# Minibinder mutations against a CENP-V/GFA domain-containing protein

The target is a CENP-V/GFA domain-containing protein from Mesangiospermae.

Target sequence: MSSNPEPTLVTHNGGCHCKRVRWKVEAPTSLIAWKCNCSTCSMRGNTHFVVPINNFKLISGESNITTYTFGTHIAKHTFCNVCGITSFYTPRSNPDGIGVTLACLDPGTVTHVEIRSFDGINWEDSYSQSGISACSKLKS

Starting binder sequence: QPPLDKLPPHEVEYYRRMLANMREEIERSRDPAARRRLLAMLRRAEPAFEKAAAPGGTAADIQHFFALFRALKREMKREFPYFDVDQQ

Folding the sequences together gives this model.
């Protein structure tokens, strides 16, 4: 970690479309979001930002969450079993973090988003180069 | 382009599972030539993985495994179009 000051965190609220699943997340107002091209991310149009797991708190809807895993069963895709929205998930890149779906944030707390592509298909080239793993280690 | 100098434990587990899933798919193939060729590639990749994952594994060991894994992944995609080479 450099000697630069840490960013100021604010509370962002969000959840699924039907609002059964609700959560809050501590993150800066200026976000780095990731678009991954792996099969599940492509199919659901996933653009997410990563936070340390301790910055994320589920407020309601635990009983409405279905967890999907496949293949290696490392990533955990947590979707609302009523409306189908994956408003957060546990990505392979960050087992110590949560991927929060950008489009699932309530309006009013984000001032800027930088969208980066993550080439999950070519993981062996992308993972170390992208800096994505550091996003869950910024504070916890 | 700094190389990864250690495989994190969650990545070690990922590759272990992925190599096992690839072996299972290859062994189910009814094309003997494809099965032999891909098993040979797998048998090169597995010891490279173990060296890269070992406590003394180096950045060079990881890059060697990644080169073998990328080649195997490419051939798996070509030979087994319904096998998900991008499992997460």
């Amino acid at each position: 970690m450099s000697s630069n000051p840490e960013p100021t965190l604010v509370t962002h609220n969000g959840g699924c479309h039907c609002k059964r699943v609700r959560w809050k997340v501590e993150a800066p107002t200026s976000l780095i979001a990731w678009k991954c091209n792996c099969s599940t991310c492509s199919m659901r149009g996933n653009t997410h930002f990563v936070v340390p797991i301790n910055n994320f708190k589920l407020i309601s809807g635990e009983s409405n969450i279905t967890t999907y895993t496949f293949g290696t069963h490392i990533a955990k895709h947590t979707f609302c079993n009523v409306c189908g929205i994956t408003s957060f998930y546990t990505p392979r890149s960050n087992p110590d973090g949560i991927g929060v779906t950008l489009a699932c944030l309530d309006p009013g707390t984000v001032t800027h988003v930088e969208i980066r592509s993550f080439d999950g298909i070519n993981w062996e080239d992308s993972y170390s180069q992208s800096g994505i793993s550091a996003c869950s280690k910024l504070k916890s | 382009q700094p190389p990864l100098d250690k495989l994190p434990p969650h990545e070690v587990e990922y590759y272990r599972r992925m190599l096992a899933n690839m072996r299972e798919e290859i062994e189910r193939s009814r094309d003997p030539a494809a099965r032999r060729r891909l098993l040979a590639m797998l048998r090169r990749a597995e010891p490279a993985f173990e060296k890269a994952a070992a406590p003394g594994g180096t950045a060079a060991d990881i890059q060697h495994f990644f080169a073998l894994f990328r080649a195997l992944k490419r051939e798996m995609k070509r030979e087994f179009p319904y096998f998900d080479v991008d499992q997460q």

All structures and binding outcomes here are computed predictions, and none has been measured.

## Helix 1 and its neighbors around target T72 and R92

The first mutant, Y14W in binder helix 1, is predicted to bind more tightly than the starting design. The tyrosine lies against target T72, I74 and R92 and hydrogen-bonds to R92. Tryptophan keeps these neighbors but bonds to T72 instead. In the binder's C-terminal tail, D86 gains a backbone hydrogen bond with target S39, and Q88 reaches target W123. The broader indole ring probably covers this patch better while still offering a hydrogen-bond donor. Y14W is carried forward as the reference, the best design so far, against which new mutants are compared.

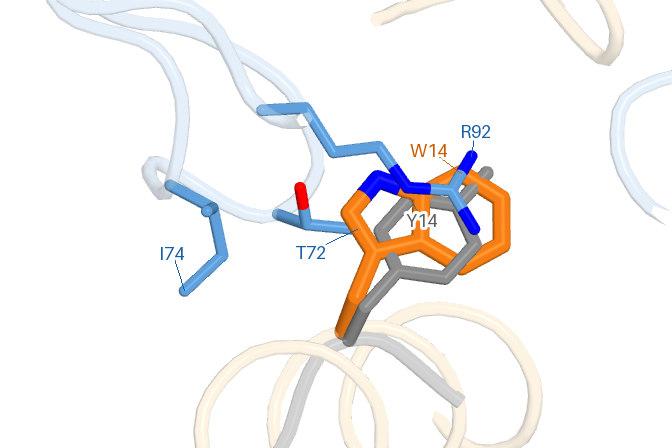
Y14W, with the old side chain in gray, the new one in orange and target T72, I74 and R92 in blue. In every panel, a dashed line is a polar contact in that particular model; the description keeps to bonds found in a majority of the models.

The calculation disfavors F69R+Q87T. In helix 3, binder F69 rests against target E124, and arginine turns that contact into a salt bridge. In the tail, threonine retains the glutamine's contact with target F70, but gives up G71 and T72 and makes a backbone hydrogen bond to target R92. Binder E11 also loses its hydrogen bond to target W123. A new salt bridge evidently does not guarantee a gain, although the effects of the two mutations cannot be separated here.

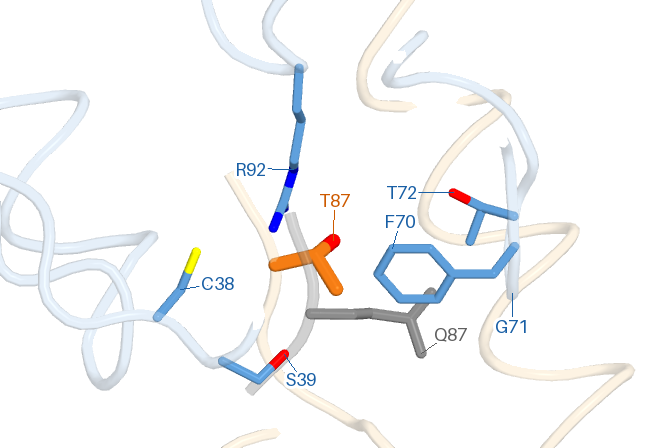
Q87T beside target F70, G71, T72 and R92.

E11I+F69L is predicted to bind much more weakly than the reference. Binder E11, in helix 1, forms a salt bridge with target R92 and a hydrogen bond to W123, and lies against W123 and Y127. Isoleucine keeps only a nonpolar contact with W123, and binder H10 loses its bond to the backbone of target R92. Leucine at binder position 69 still touches target E124. Losing the carboxylate seems the likelier cause, though this pair does not isolate it.

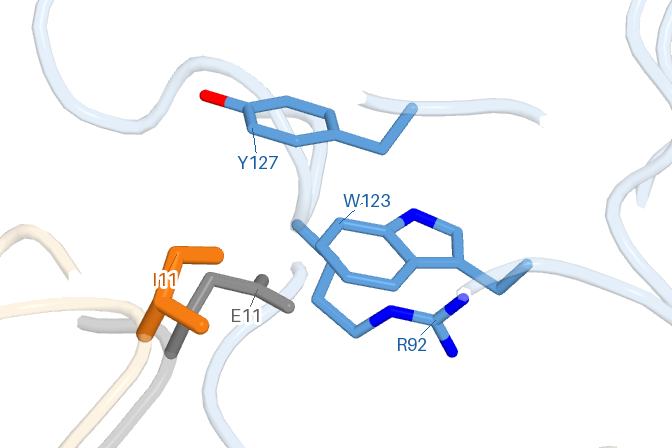
E11I with target R92, W123 and Y127.

With R17K+Q87T, predicted binding is essentially unchanged, and the reference stays. Lysine in helix 1 does what arginine does, lying along target T72 and hydrogen-bonding to its backbone. The tail threonine leaves target F70, G71 and T72 for R92 and W123, while binder Q88 gains a hydrogen bond to target Y89. The tail appears able to trade one set of partners for another at little cost.

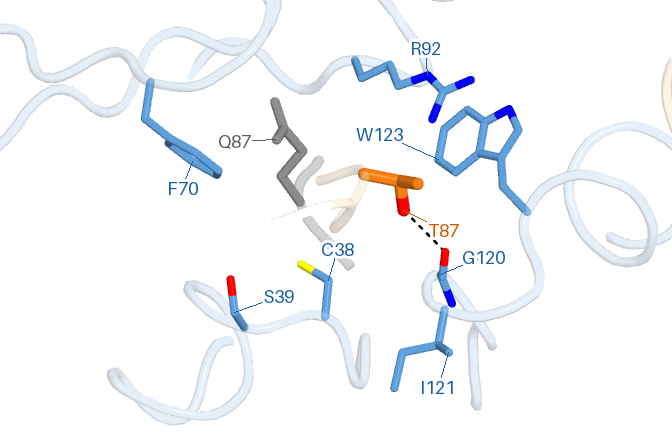
Q87T among target residues including F70, R92 and W123.

R17K+F66G is disfavored by the calculation. Lysine again preserves the contacts with target T72, but glycine removes the helix 3 ring that leans on target E124, leaving almost no contact there. The tail also loses contacts with target S39, G71 and W123. Since R17K is tolerated in the previous pair, F66G is the more likely cause, perhaps because glycine both removes surface and tends to destabilize a helix.

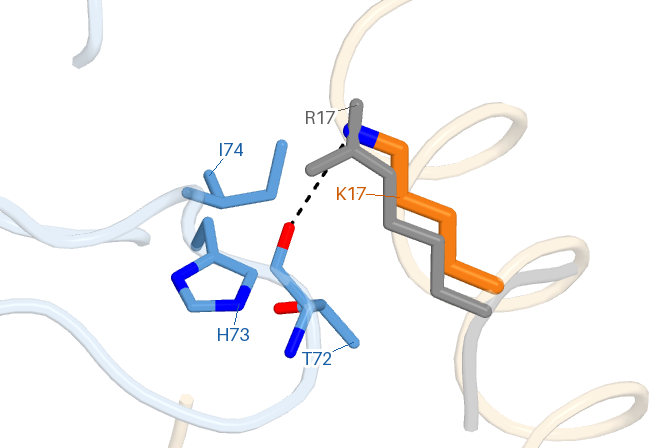
R17K next to target T72, H73 and I74.

Much weaker binding is predicted for R17Y. The tyrosine sits against target G71 and T72 but lacks the hydrogen bond that arginine and lysine make to the T72 backbone. Its helix 1 neighbors suffer too: W14 loses its bond to target T72, M18 its contact with that residue, and N21 its bond to target G71. This target loop seems to suit a long, flexible donor, whereas a rigid ring may shift it away from the helix.

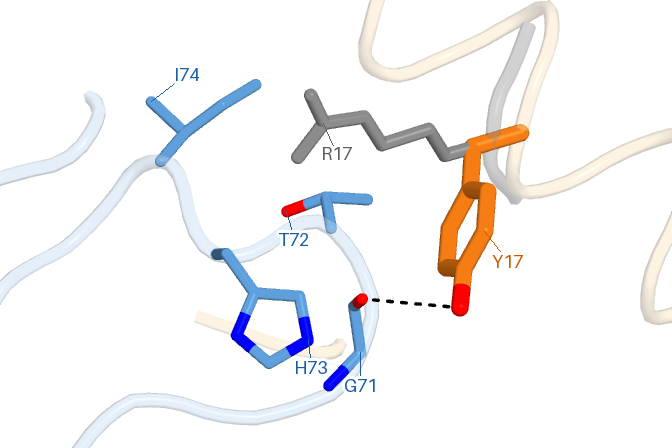
R17Y beside target G71, T72, H73 and I74.

## The binder's ends and the edges of helix 1

The tail mutation D86Y is neither favored nor disfavored, and is not kept. Aspartate and tyrosine each touch target I121 and form a main-chain hydrogen bond with the backbone of target S39. Such a bond requires no particular side chain, which may explain why so large a change in size and charge is tolerated.

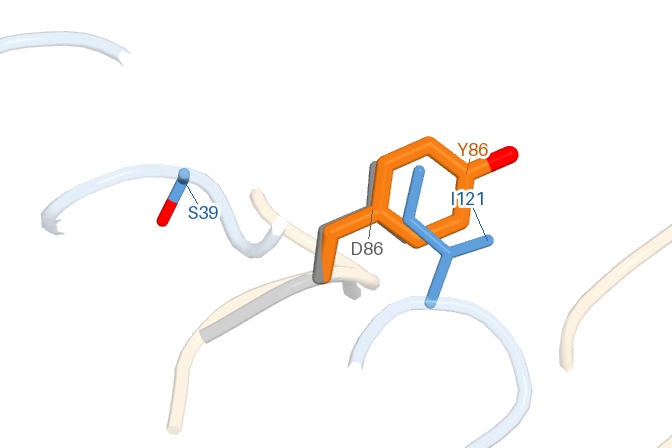
D86Y with target S39 and I121.

Q88L, at the binder's C-terminus, is predicted to bind about as tightly as the reference and is set aside. Glutamine touches target C38 and W123, while leucine touches C36 and W123. The glutamine makes no hydrogen bond to the target in this reference, so a nonpolar side chain of similar size can plausibly fill the same role.

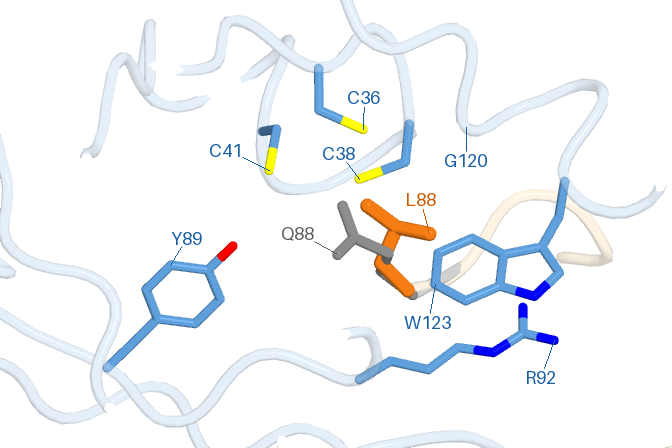
Q88L among target residues including C36, C38 and W123.

The calculation is indifferent to H10D, so histidine stays. In helix 1, H10 hydrogen-bonds to the backbone of target R92 and rests on target P95. Aspartate keeps the proline contact but loses the bond, while binder D86 picks up a contact with target C38. The histidine's bond therefore appears dispensable, which suggests that its loss is not the main problem in E11I+F69L.

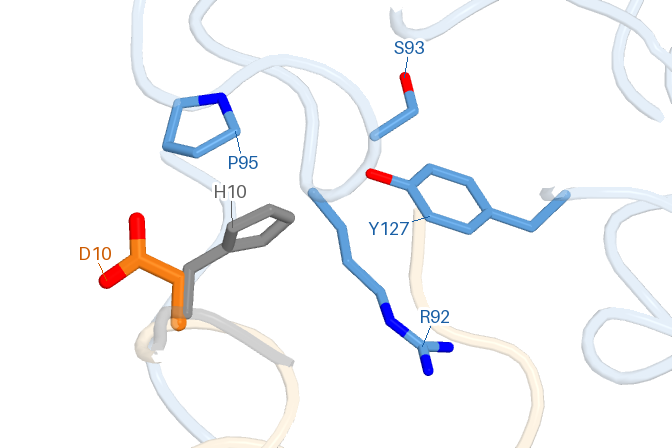
H10D near target R92, S93, P95 and Y127.

N21A+F66Y leaves predicted binding about where it is, and neither mutation is retained. Alanine in helix 1 gives up the asparagine's hydrogen bond to the backbone of target G71 and has no lasting contact of its own. Tyrosine in helix 3 lies against target E124 as phenylalanine does. Unless opposing effects cancel, the G71 bond contributes little and either aromatic ring serves at binder position 66.

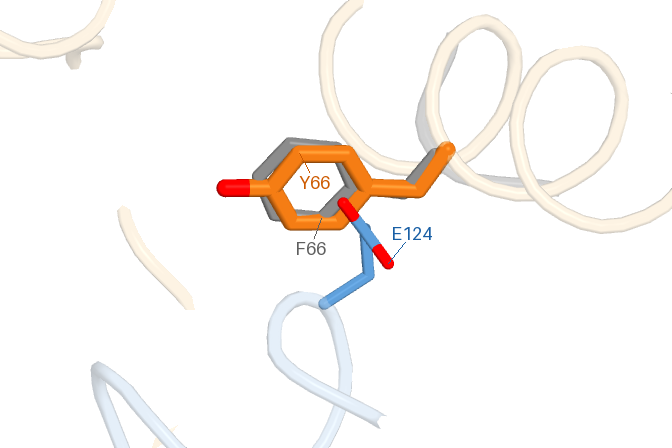
F66Y beside target E124.

L4W, in the binder's N-terminal loop, makes no appreciable difference to the prediction and is not adopted. Leucine touches target S128, and tryptophan extends that contact to Y127 on the same target helix. The extra surface brings no evident benefit, perhaps because a residue so near the chain end is only loosely held.

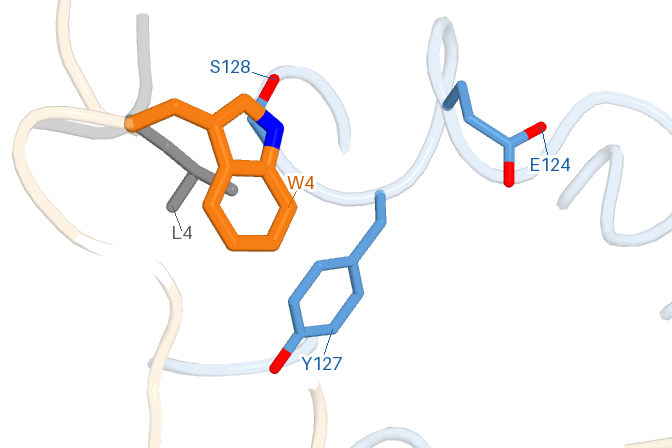
L4W with target E124, Y127 and S128.

## Contacts around target I121 and E124

Y15I is predicted to bind more weakly. From helix 1, the tyrosine lies against target E124 and hydrogen-bonds to it, while the shorter isoleucine makes no persistent contact with the target. Hydrogen bonds from binder H10, E11 and D86 to target R92, W123 and S39, respectively, also disappear. The position probably needs both the reach of the ring and the hydroxyl at its tip.

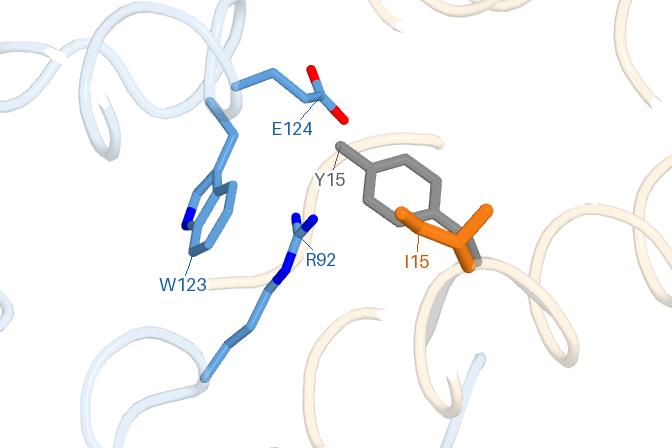
Y15I with target R92, W123 and E124.

The calculation disfavors K73L+D86L. Binder K73, in helix 3, forms a salt bridge with target E124 and a hydrogen bond to the backbone of target I121. Leucine can make neither and falls out of contact. In the tail, L86 touches target C38 and I121 but loses the backbone bond to S39, and binder Q87 lets go of target F70 and T72. The tolerance of D86Y points toward the lysine as the costlier loss, though the rearranged tail may contribute.

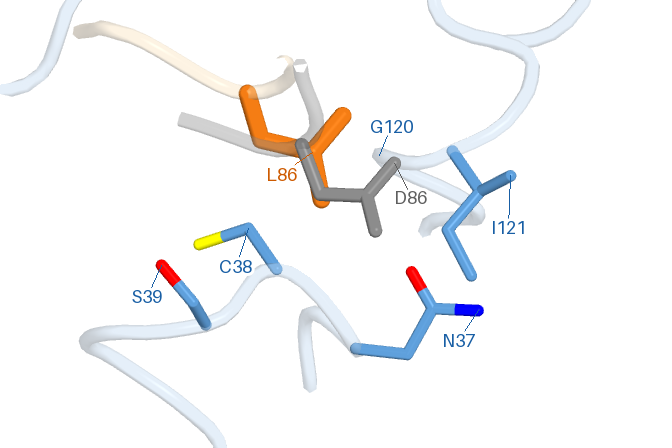
D86L among target N37, C38, S39, G120 and I121.

## The target's F70 loop and W123 helix

P2K+D84A is favored by the calculation and becomes the new reference, with Y14W retained. Binder position 2 only grazes the target, at S128 as proline and at S128 and Q129 as lysine. In the tail, D84 hydrogen-bonds to target S39, whereas alanine settles against target F70. Binder D86 also changes partners, leaving target S39 and I121 for F70, G71 and a hydrogen bond to the T72 backbone. A small nonpolar residue may let the tail sit better along this loop, but neither mutation is tested alone, so the gain belongs to the pair.

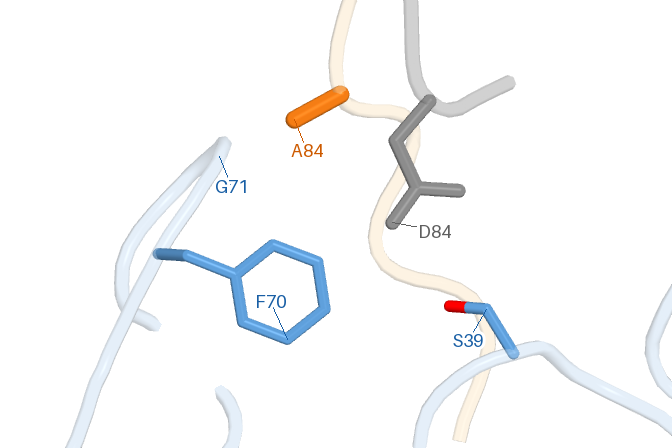
D84A with target S39, F70 and G71.

Against this reference, E11L is predicted to bind much more weakly. Leucine touches target W123 and Y127 but cannot form the glutamate's salt bridge to target R92 or its hydrogen bond to W123. Binder H10 also loses a hydrogen bond to target Y127. This single mutation supports the reading of E11I+F69L: despite the aromatic surroundings, hydrophobic contact appears to be a poor substitute for a carboxylate that links the arginine and the tryptophan.

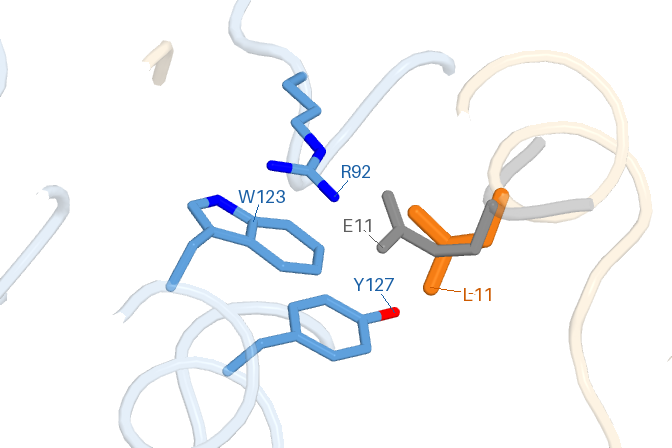
E11L beside target R92, W123 and Y127.

L4Y+Y15L is strongly disfavored. Tyrosine at binder position 4 keeps the contact with target S128, adds Y127 and hydrogen-bonds to the E124 backbone. Leucine at position 15, like isoleucine, loses hold of target E124, and binder E11 again loses its bond to target W123. Y15L is the likelier cause, given the outcomes of Y15I and L4W, but the contacts do not clearly explain why this drop is larger.

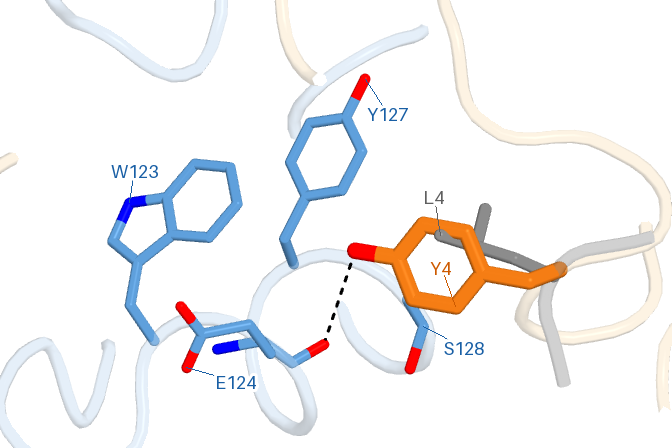
L4Y with target W123, E124, Y127 and S128.

## The whole interface

The best design is P2K+Y14W+D84A. It is predicted to bind much more tightly than the starting design, and its interface is modelled with confidence.

Final binder sequence: QKPLDKLPPHEVEWYRRMLANMREEIERSRDPAARRRLLAMLRRAEPAFEKAAAPGGTAADIQHFFALFRALKREMKREFPYFAVDQQ

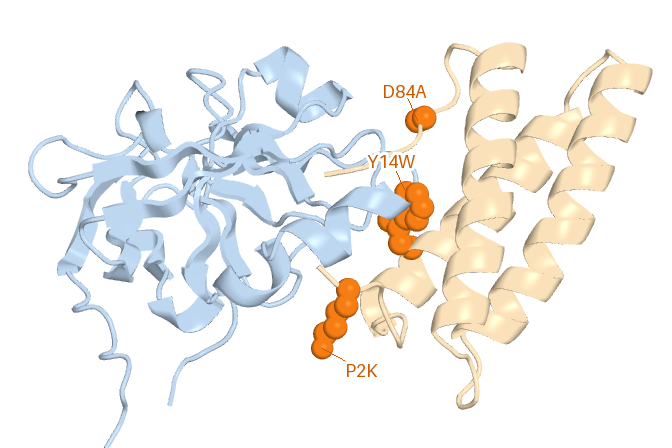
The final complex, with the target in pale blue, the binder in pale orange and the side chains that differ from the start as orange spheres.

The predictions favor a binder whose helix 1 carries the interface through well-placed polar groups. Binder position 11 calls for glutamate to engage target R92 and W123, and position 14 does better with tryptophan than tyrosine over target T72, I74 and R92. Position 15 prefers tyrosine, which reaches target E124, and position 17 a flexible donor, arginine or lysine, for the backbone of target T72.

Evidence from paired mutations is less direct. It supports an aromatic ring at binder position 66 and lysine at 73, both facing target E124, and gives no reason to replace F69. It also favors alanine at binder position 84, against target F70, together with lysine at 2. Binder positions 4, 10, 86 and 88 tolerate the single mutations tried without improving.

The changes to avoid, according to the predictions, are aliphatic residues at binder positions 11 and 15, tyrosine at 17, and probably glycine at 66 and leucine at 73.